Nanobody variants against a BetR N-terminal domain protein

The binder covers a largely helical surface of the transcription regulator BetR N-terminal domain-containing protein from Nocardioidaceae. This surface combines a hydrophobic patch, exposed backbone where a helix runs into a loop, and nearby acidic and basic side chains. All structures and outcomes here are model predictions, and none has been tested experimentally.

Target sequence: MLVGMNTFHAAAEAVAGEVRAEMARQRKTQAELATILGTTTATAGRRLDGSVPFDVVELCMVAGWLGTSPDRFTATLPTVAAS

Starting nanobody (VHH): QVQLVESGGGLVQPGGSLRLSCAASGFTISDYNMSWVRQAPGEGFEWVSSILKAGLTFDGDSAKGRFTTSRDDAKNTLYLQMSNLQPEDTGVYYCATLGRDGEDRGSSSWGQGTQVTVSS

In silico complex, binder last:
């Protein structure tokens, strides 16, 4: 969006936004996310607000929990290979 | 050094069973949330199941009713008992930690994977 924004922060926010959107569609809560990750609601909240990025294993678990794949949450990021 | 080594994969017919093992060294597995993930050829990673530090397990949709995750603390080993295997279960199976103690700055450790092939 803005020139000069930290690109890691923007990527973490984008992934978090996609996760939140899917959770809302399925009516999943932050407390339920904390349970599946084996962590506190505060730690889950930092993932969901994008202040701390999901790691790869966490994202795989969240995707599986939500019935989809990790690629759904990262589709807008530049890490997708092009042919 | 933290190390995870998966084993027990192989070729099995549809409907068959396998037990995968994940031997951990350099850390105590009961101190970590642990997961099984898998990757089919040309596909992304799929979460299979997890076991939390306290022993509670969660299963992905593909594992429910067919796979059981367990832990033998005396052997420092994670297990995945798979039954009624089908061709779509084919892939490389990895065990992994879910960050160190759930910390924001913890890193996951992964094993090398073990191949499971389900074919008639």
């Amino acid at each position: 969006m803005l020139v000069g924004m930290n690109t890691f922060h923007a990527a973490a926010e984008a992934v978090a936004g996609e996760v939140r959107a899917e959770m809302a569609r399925q009516r999943k809560t932050q407390a339920e996310l904390a349970t599946i990750l084996g962590t506190t609601t505060a730690t889950a909240g930092r993932r969901l607000d994008g202040s701390v990025p999901f790691d790869v294993v966490e994202l795989c678990m969240v995707a599986g929990w939500l019935g989809t794949s990790p690629d759904r949450f990262t589709a807008t990021l530049p890490t997708v290979a092009a042919s | 050094q933290v190390q995870l080594v998966e084993s027990g994969g192989g070729l099995v017919q549809p409907g068959g069973s396998l037990r995968l093992s994940c031997a951990a060294s350099g850390f105590t597995i009961s101190d970590y949330n642990m997961s099984w993930v898998r990757q089919a050829p040309g596909e992304g990673f799929e979460w299979v199941s997890s076991i939390l530090k306290a022993g509670l397990t969660f299963d992905g949709d593909s594992a429910k009713g067919r796979f059981t995750t367990s832990r033998d603390d005396a052997k420092n080993t994670l297990y995945l008992q798979m039954s009624n295997l089908q061709p779509e279960d084919t892939g490389v199976y990895y065990c992994a930690t879910l960050g160190r103690d759930g910390e924001d700055r913890g890193s996951s450790s992964w094993g090398q994977g073990t191949q499971v092939t389900v074919s008639s």

Residues are numbered sequentially along each chain, not by an antibody scheme. At the start, the binder's Trp47, Leu98 and Trp110 cover the target's hydrophobic patch around Val56, Val57, Cys60 and Met61. Binder residues Asn33, Leu52 and Phe58 meet the helix end at target Thr35 to Gly38. In CDR3, Asp104 forms salt bridges with target Arg46 and Arg47, and Ser108 hydrogen-bonds to target Asp55. All substitutions are in the binder, and each variant is built on and compared with the baseline, the best design so far.

1. The L52I/F58I/L98V variant is predicted to engage the target about as strongly as the starting design. In CDR2, Ile52 still meets target Gly38, while Ile58 keeps Ile36 but loses Thr35. In CDR3, the shorter Val98 holds target Val57 and Met61 but releases Leu37 and Glu58, and Ser108 loses its hydrogen bond. Preserving hydrophobic character may offset these losses. The baseline is unchanged.

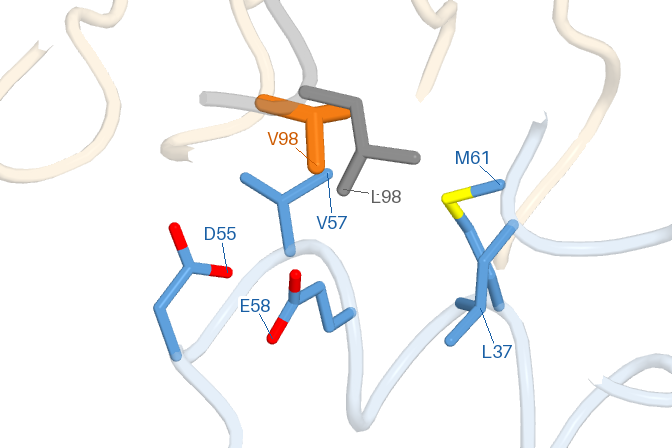
L98V near target Leu37, Val57, Glu58 and Met61, with the old side chain in gray, the new one in orange and target residues in blue. Dashes in these pictures mark polar contacts in a single prediction; a bond that most other predictions lack is treated as absent in the text.

2. Under L56R, predicted affinity goes up. Leu56 in CDR2 has no lasting contact, whereas Arg56 grazes target Thr35, and binder Asp104 now also rests against target Arg46. A long polar side chain may suit this exposed edge better, though such light contact explains little. L56R joins the baseline.

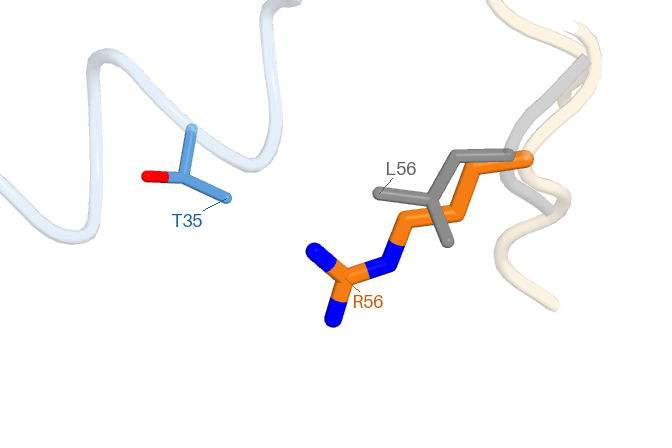
L56R beside target Thr35.

3. With L52S, predicted binding comes out weaker than for the baseline. Leu52 lies against target Gly38, and serine loses that contact, although binder Asn33 now packs there. Glycine leaves its backbone exposed, and covering it probably takes a larger side chain at 52.

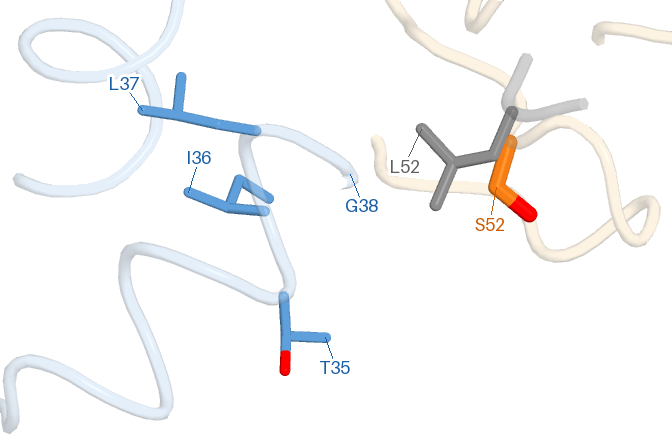
L52S and target Thr35 to Gly38.

4. What happens to modelled binding with N33T/D101S is that it goes down. Asn33 in CDR1 hydrogen-bonds to the backbone of target Leu37 and Gly38, which Thr33 only brushes. In CDR3, Ser101 loses the faint contact of Asp101 with target Thr39. Binder Ala96 gains contact with target Val57, but the lost hydrogen bonds plausibly matter more.

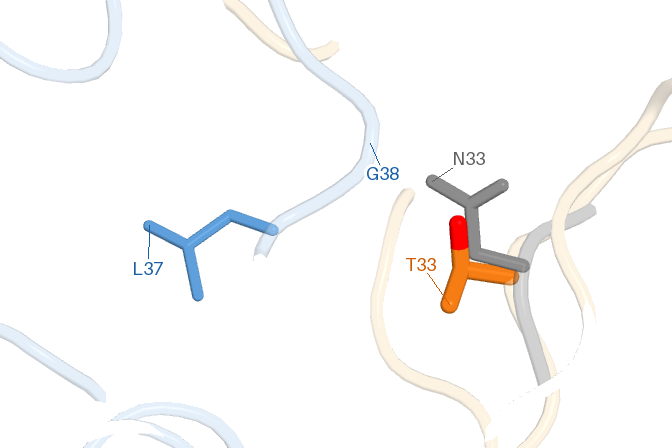
N33T beside target Leu37 and Gly38.

5. By the model's reckoning, the F58V/S108H variant is a weaker binder than the baseline. Val58 scarcely reaches target Ile36, against which Phe58 sits. His108 leans on target Asp55 but lacks both the serine's hydrogen bond to it and its contact with Val57. Either substitution could be responsible.

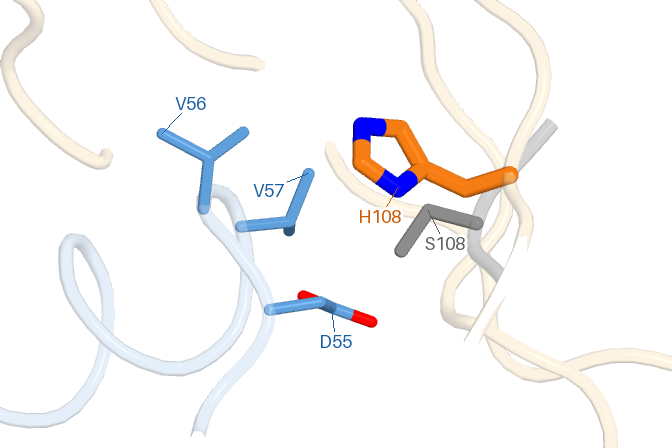
S108H with target Asp55, Val56 and Val57.

6. The predicted affinity of the E103K/S107P variant, set against the baseline, comes out behind. Both CDR3 positions lose light contacts, with target Arg47 and Asp55 respectively. Binder Asp104 also loses both salt bridges, while Trp47 gains contact with target Trp65. A positive charge near the target's arginines, or a proline constraining the loop, may displace Asp104.

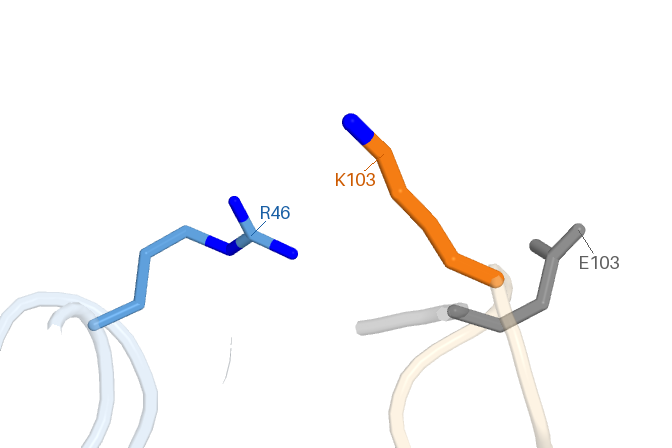
E103K near target Arg46.

7. The L52T/D104S/S108V variant is predicted to engage the target far less strongly than the baseline. The model cannot place it reliably, so its contacts are unknown. It shortens the side chain covering target Gly38, removes the charge paired with Arg46 and Arg47, and removes the hydroxyl bonded to Asp55. Disturbing three sites at once may be too much.

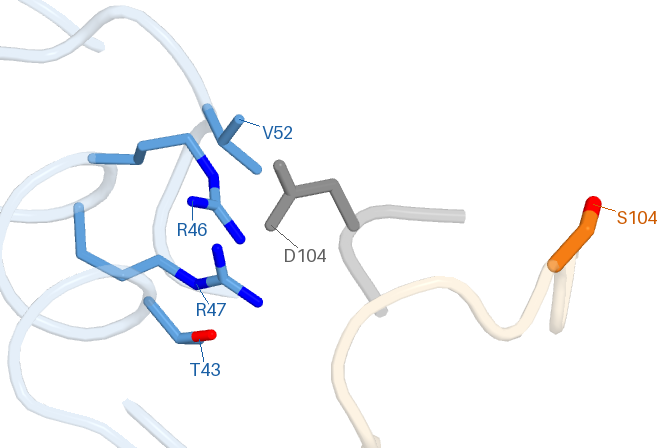
D104S with target Thr43, Arg46, Arg47 and Val52, the variant laid onto the earlier design's pose.

8. Under S35N/F58K/D104S, predicted affinity goes down sharply, and no dependable binding position emerges. Ser35 in CDR1 sits at the edge of target Val57 and Met61, where asparagine may be too large. Lys58 brings a charge to the position facing hydrophobic target Ile36, and Ser104 cannot form salt bridges. Their shares of the loss cannot be separated.

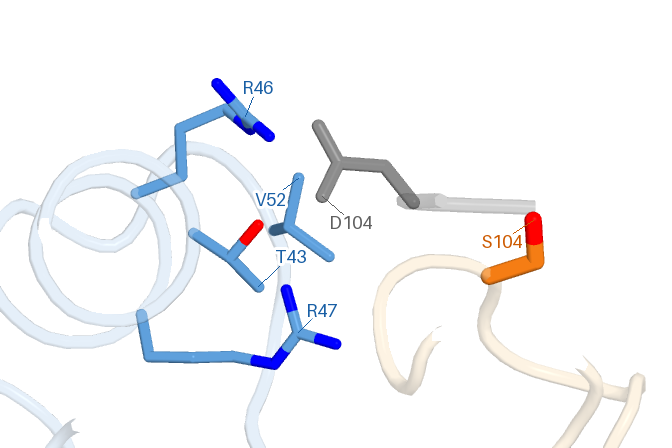
D104S with target Thr43, Arg46, Arg47 and Val52.

9. With F58L/D104S, modelled binding comes out weaker than for the baseline. Leu58 preserves the contact with target Ile36. Ser104, however, only skims target Arg47, losing both salt bridges and the packing against Arg46 and Val52. The missing carboxylate is the likelier cause, though it is not tested alone.

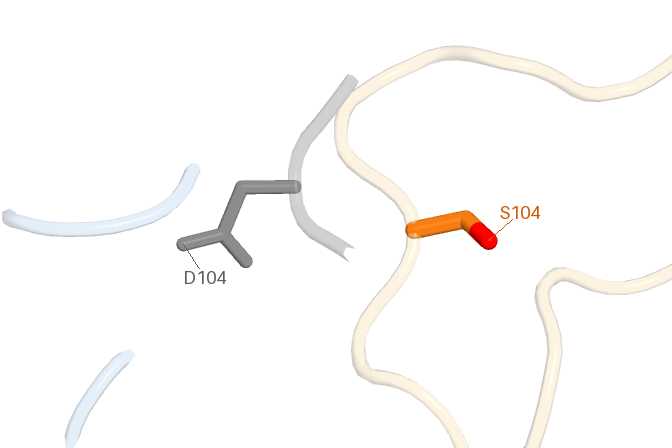
D104S, the old binder laid onto the new pose, with no target residue close enough to draw.

10. What happens to predicted binding with S50M/D101G/S107A is that it falls steeply. Ser50 in CDR2, Asp101 and Ser107 make only glancing contacts, with target Met61, Thr39 and Asp55 respectively, and the variant's placement is uncertain. Methionine may crowd the interface, or glycine may loosen CDR3, but the contacts do not settle this.

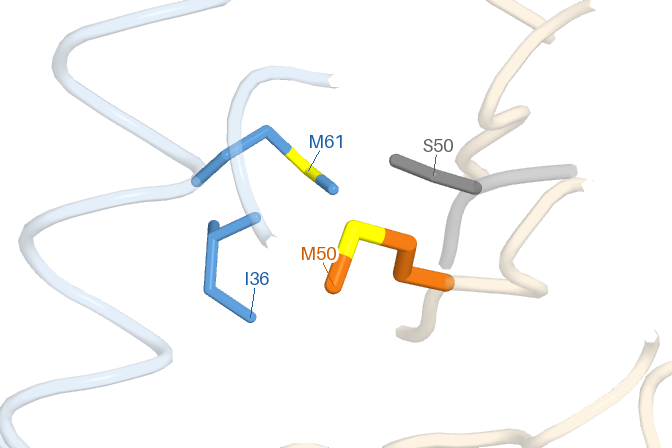
S50M near target Ile36 and Met61.

11. By the model's reckoning, the N33S variant is a weaker binder than the baseline. Like threonine, serine gives up the hydrogen bonds to target Leu37 and Gly38 and hardly meets either residue. Binder Leu52 also slips off Gly38, while Ala96 again gains target Val57. A short hydroxyl side chain seems unable to maintain close contact here.

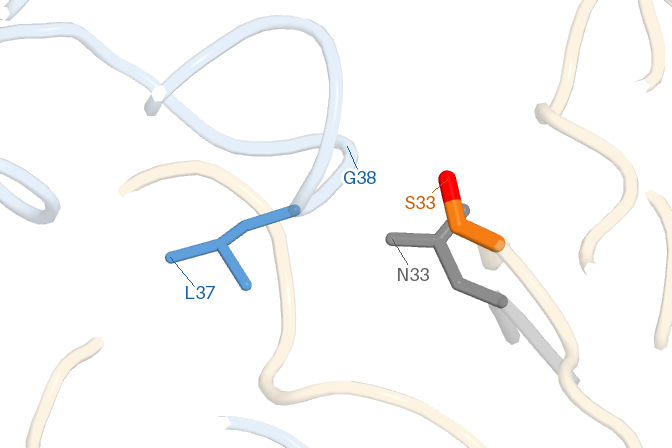
N33S beside target Leu37 and Gly38.

12. The predicted affinity of the N33H/F58D/S108H variant, set against the baseline, comes out far behind. The modelled complex is too uncertain to show contacts. Histidines replace the residues that hydrogen-bond to the target's helix end and to its Asp55. Aspartate is also a poor chemical match for target Ile36, so all three may contribute.

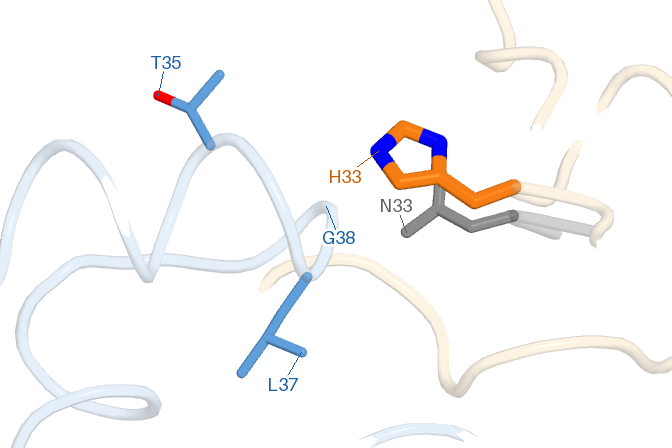
N33H with target Thr35, Leu37 and Gly38.

13. The N33D/R105S variant is predicted to engage the target far less strongly than the baseline, with no trustworthy placement. Aspartate lacks asparagine's hydrogen-bond donor and may be repelled by backbone carbonyls around target Leu37 and Gly38. Arg105 in CDR3 has no lasting target contact, but could support the loop's shape.

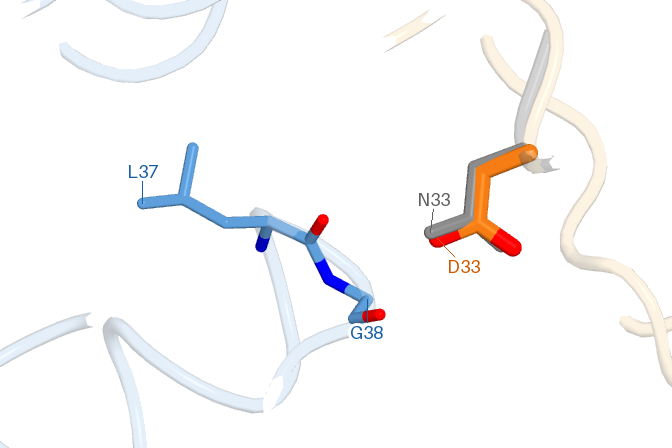
N33D beside target Leu37 and Gly38.

14. Under L52A/S107E, predicted affinity goes down. Ala52 loses target Gly38 just as serine does, again suggesting that this position needs reach. Glu107 gives up the serine's slight contact with target Asp55, perhaps because the two acids repel.

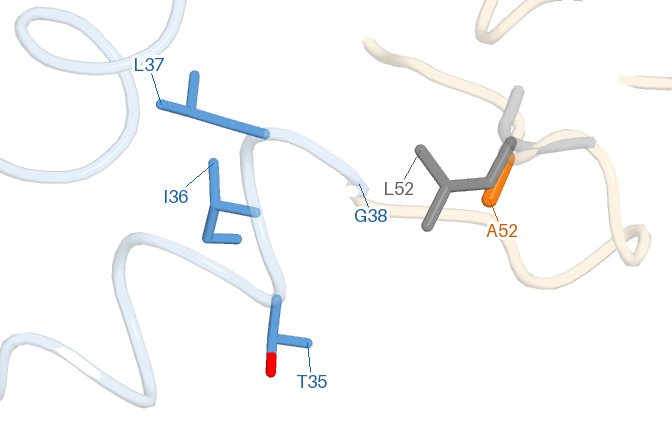
L52A and target Thr35 to Gly38.

15. With L52Y/F58Q, predicted binding comes out stronger than for the baseline. Where leucine meets only target Gly38, Tyr52 spreads across Ile36, Leu37 and Gly38 and hydrogen-bonds to the Ile36 backbone. Gln58 keeps the contact with target Ile36, while Ser108 loses its packing against Val57. The tyrosine's ring and hydroxyl are the likelier source of the gain, although the pair is only tested together. Both join the baseline.

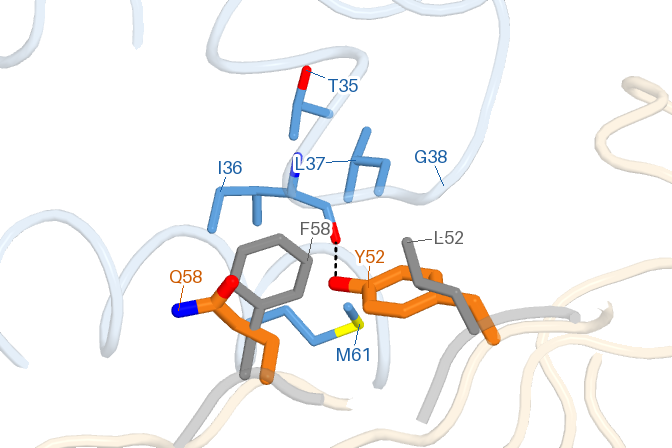
L52Y/F58Q with target Thr35 to Gly38 and Met61.

16. What happens to predicted binding with S30K is that it stays about the same. Neither serine nor lysine at this CDR1 position makes steady contact with the target, so the added charge appears to have no partner. The baseline keeps Ser30.

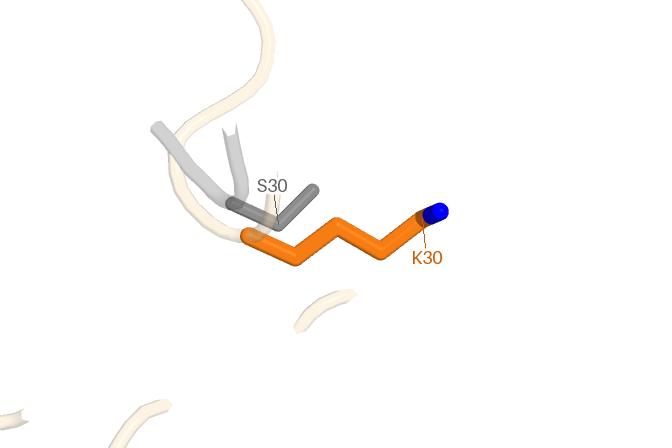
S30K, with no target residue close enough to draw.

17. By the model's reckoning, the S35D/S50Y/G102S variant is a much weaker binder than the baseline, and it cannot be positioned with confidence. Ser35 and Ser50 both border target Met61, where a buried charge or a large ring may not fit. Gly102 in CDR3 lightly meets target Thr39 and Thr43, and the effect of replacing it is unresolved.

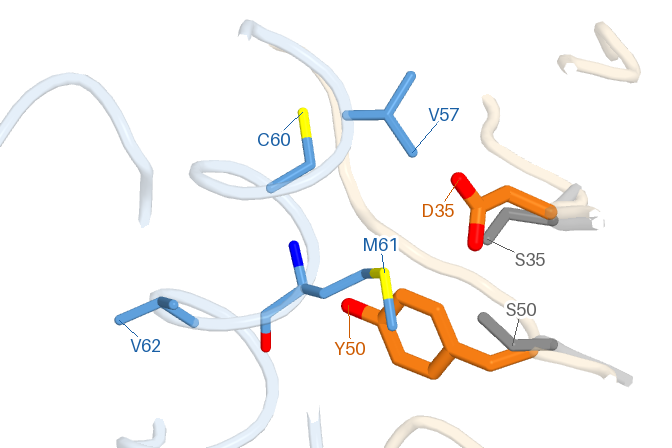
S50Y and S35D with target Val57, Cys60, Met61 and Val62, the variant laid onto the earlier design's pose.

18. The predicted affinity of the N33I/G102R/G106A variant, set against the baseline, comes out far ahead. Ile33 trades asparagine's hydrogen bonds for packing against target Gly38, so those bonds are evidently dispensable in this setting. Arg102 loses glycine's faint contacts, while Ala106 in CDR3 newly meets target Asp55 and Glu58. Binder Arg100 now hydrogen-bonds to the target's Leu37 backbone and rests against Thr39, and Leu98 exchanges target Met61 for Asp55. Replacing two glycines may steady CDR3 in a better-fitting shape, but no substitution is isolated. All three are kept.

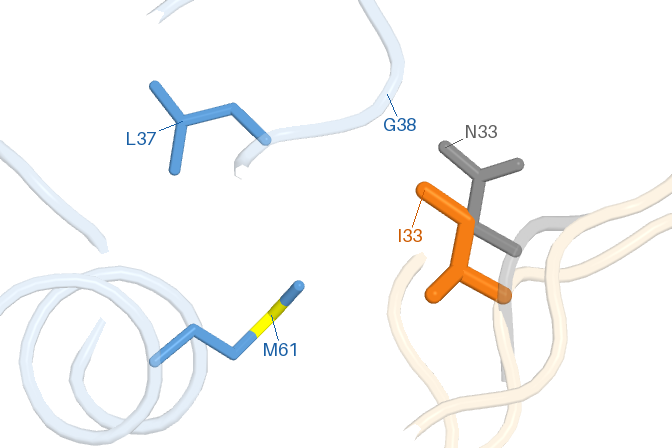
N33I with target Leu37, Gly38 and Met61.

The best design overall is variant 18, which carries N33I/L52Y/L56R/F58Q/G102R/G106A. It is predicted to bind far more strongly than the starting nanobody, and its interface is modelled with confidence.

Final sequence: QVQLVESGGGLVQPGGSLRLSCAASGFTISDYIMSWVRQAPGEGFEWVSSIYKAGRTQDGDSAKGRFTTSRDDAKNTLYLQMSNLQPEDTGVYYCATLGRDREDRASSSWGQGTQVTVSS

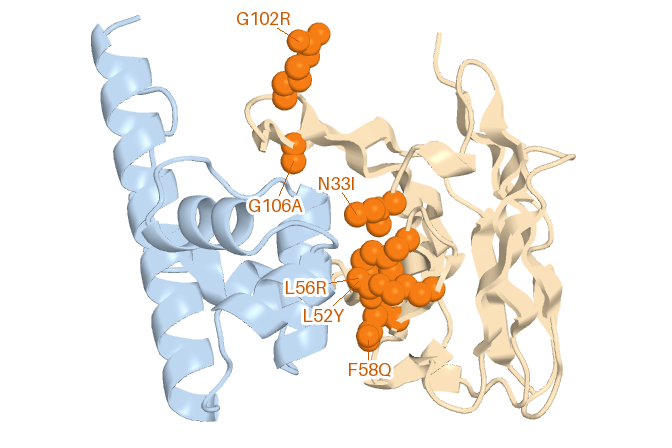
The whole final complex, with the target in pale blue, the binder in pale orange and side chains that differ from the start as orange spheres.

The predictions favor a binder that covers the target's hydrophobic patch with large nonpolar side chains. In the final model, framework Phe45, Trp47 and Trp110 do this together with Leu98. At the target's helix end, the favored combination is a large ring with a hydrogen-bond donor at binder position 52, isoleucine at 33, glutamine against Ile36 at 58, and arginine at 56, which ends up bonded to the Thr35 backbone.

In CDR3, the predictions favor an acid at 104 facing target Arg46, and small residues at 106 and 108 beside target Asp55, with serine supplying a hydrogen bond. Binder Arg100 forms a salt bridge with target Glu58, despite lying near the like-charged Arg47.

The models disfavor small side chains at binder position 52 and serine at 33. On the less certain evidence of combined substitutions, they also argue against enlarging Ser35 or Ser50, putting a charge at 58 or histidine at 108, and removing or displacing the carboxylate of Asp104.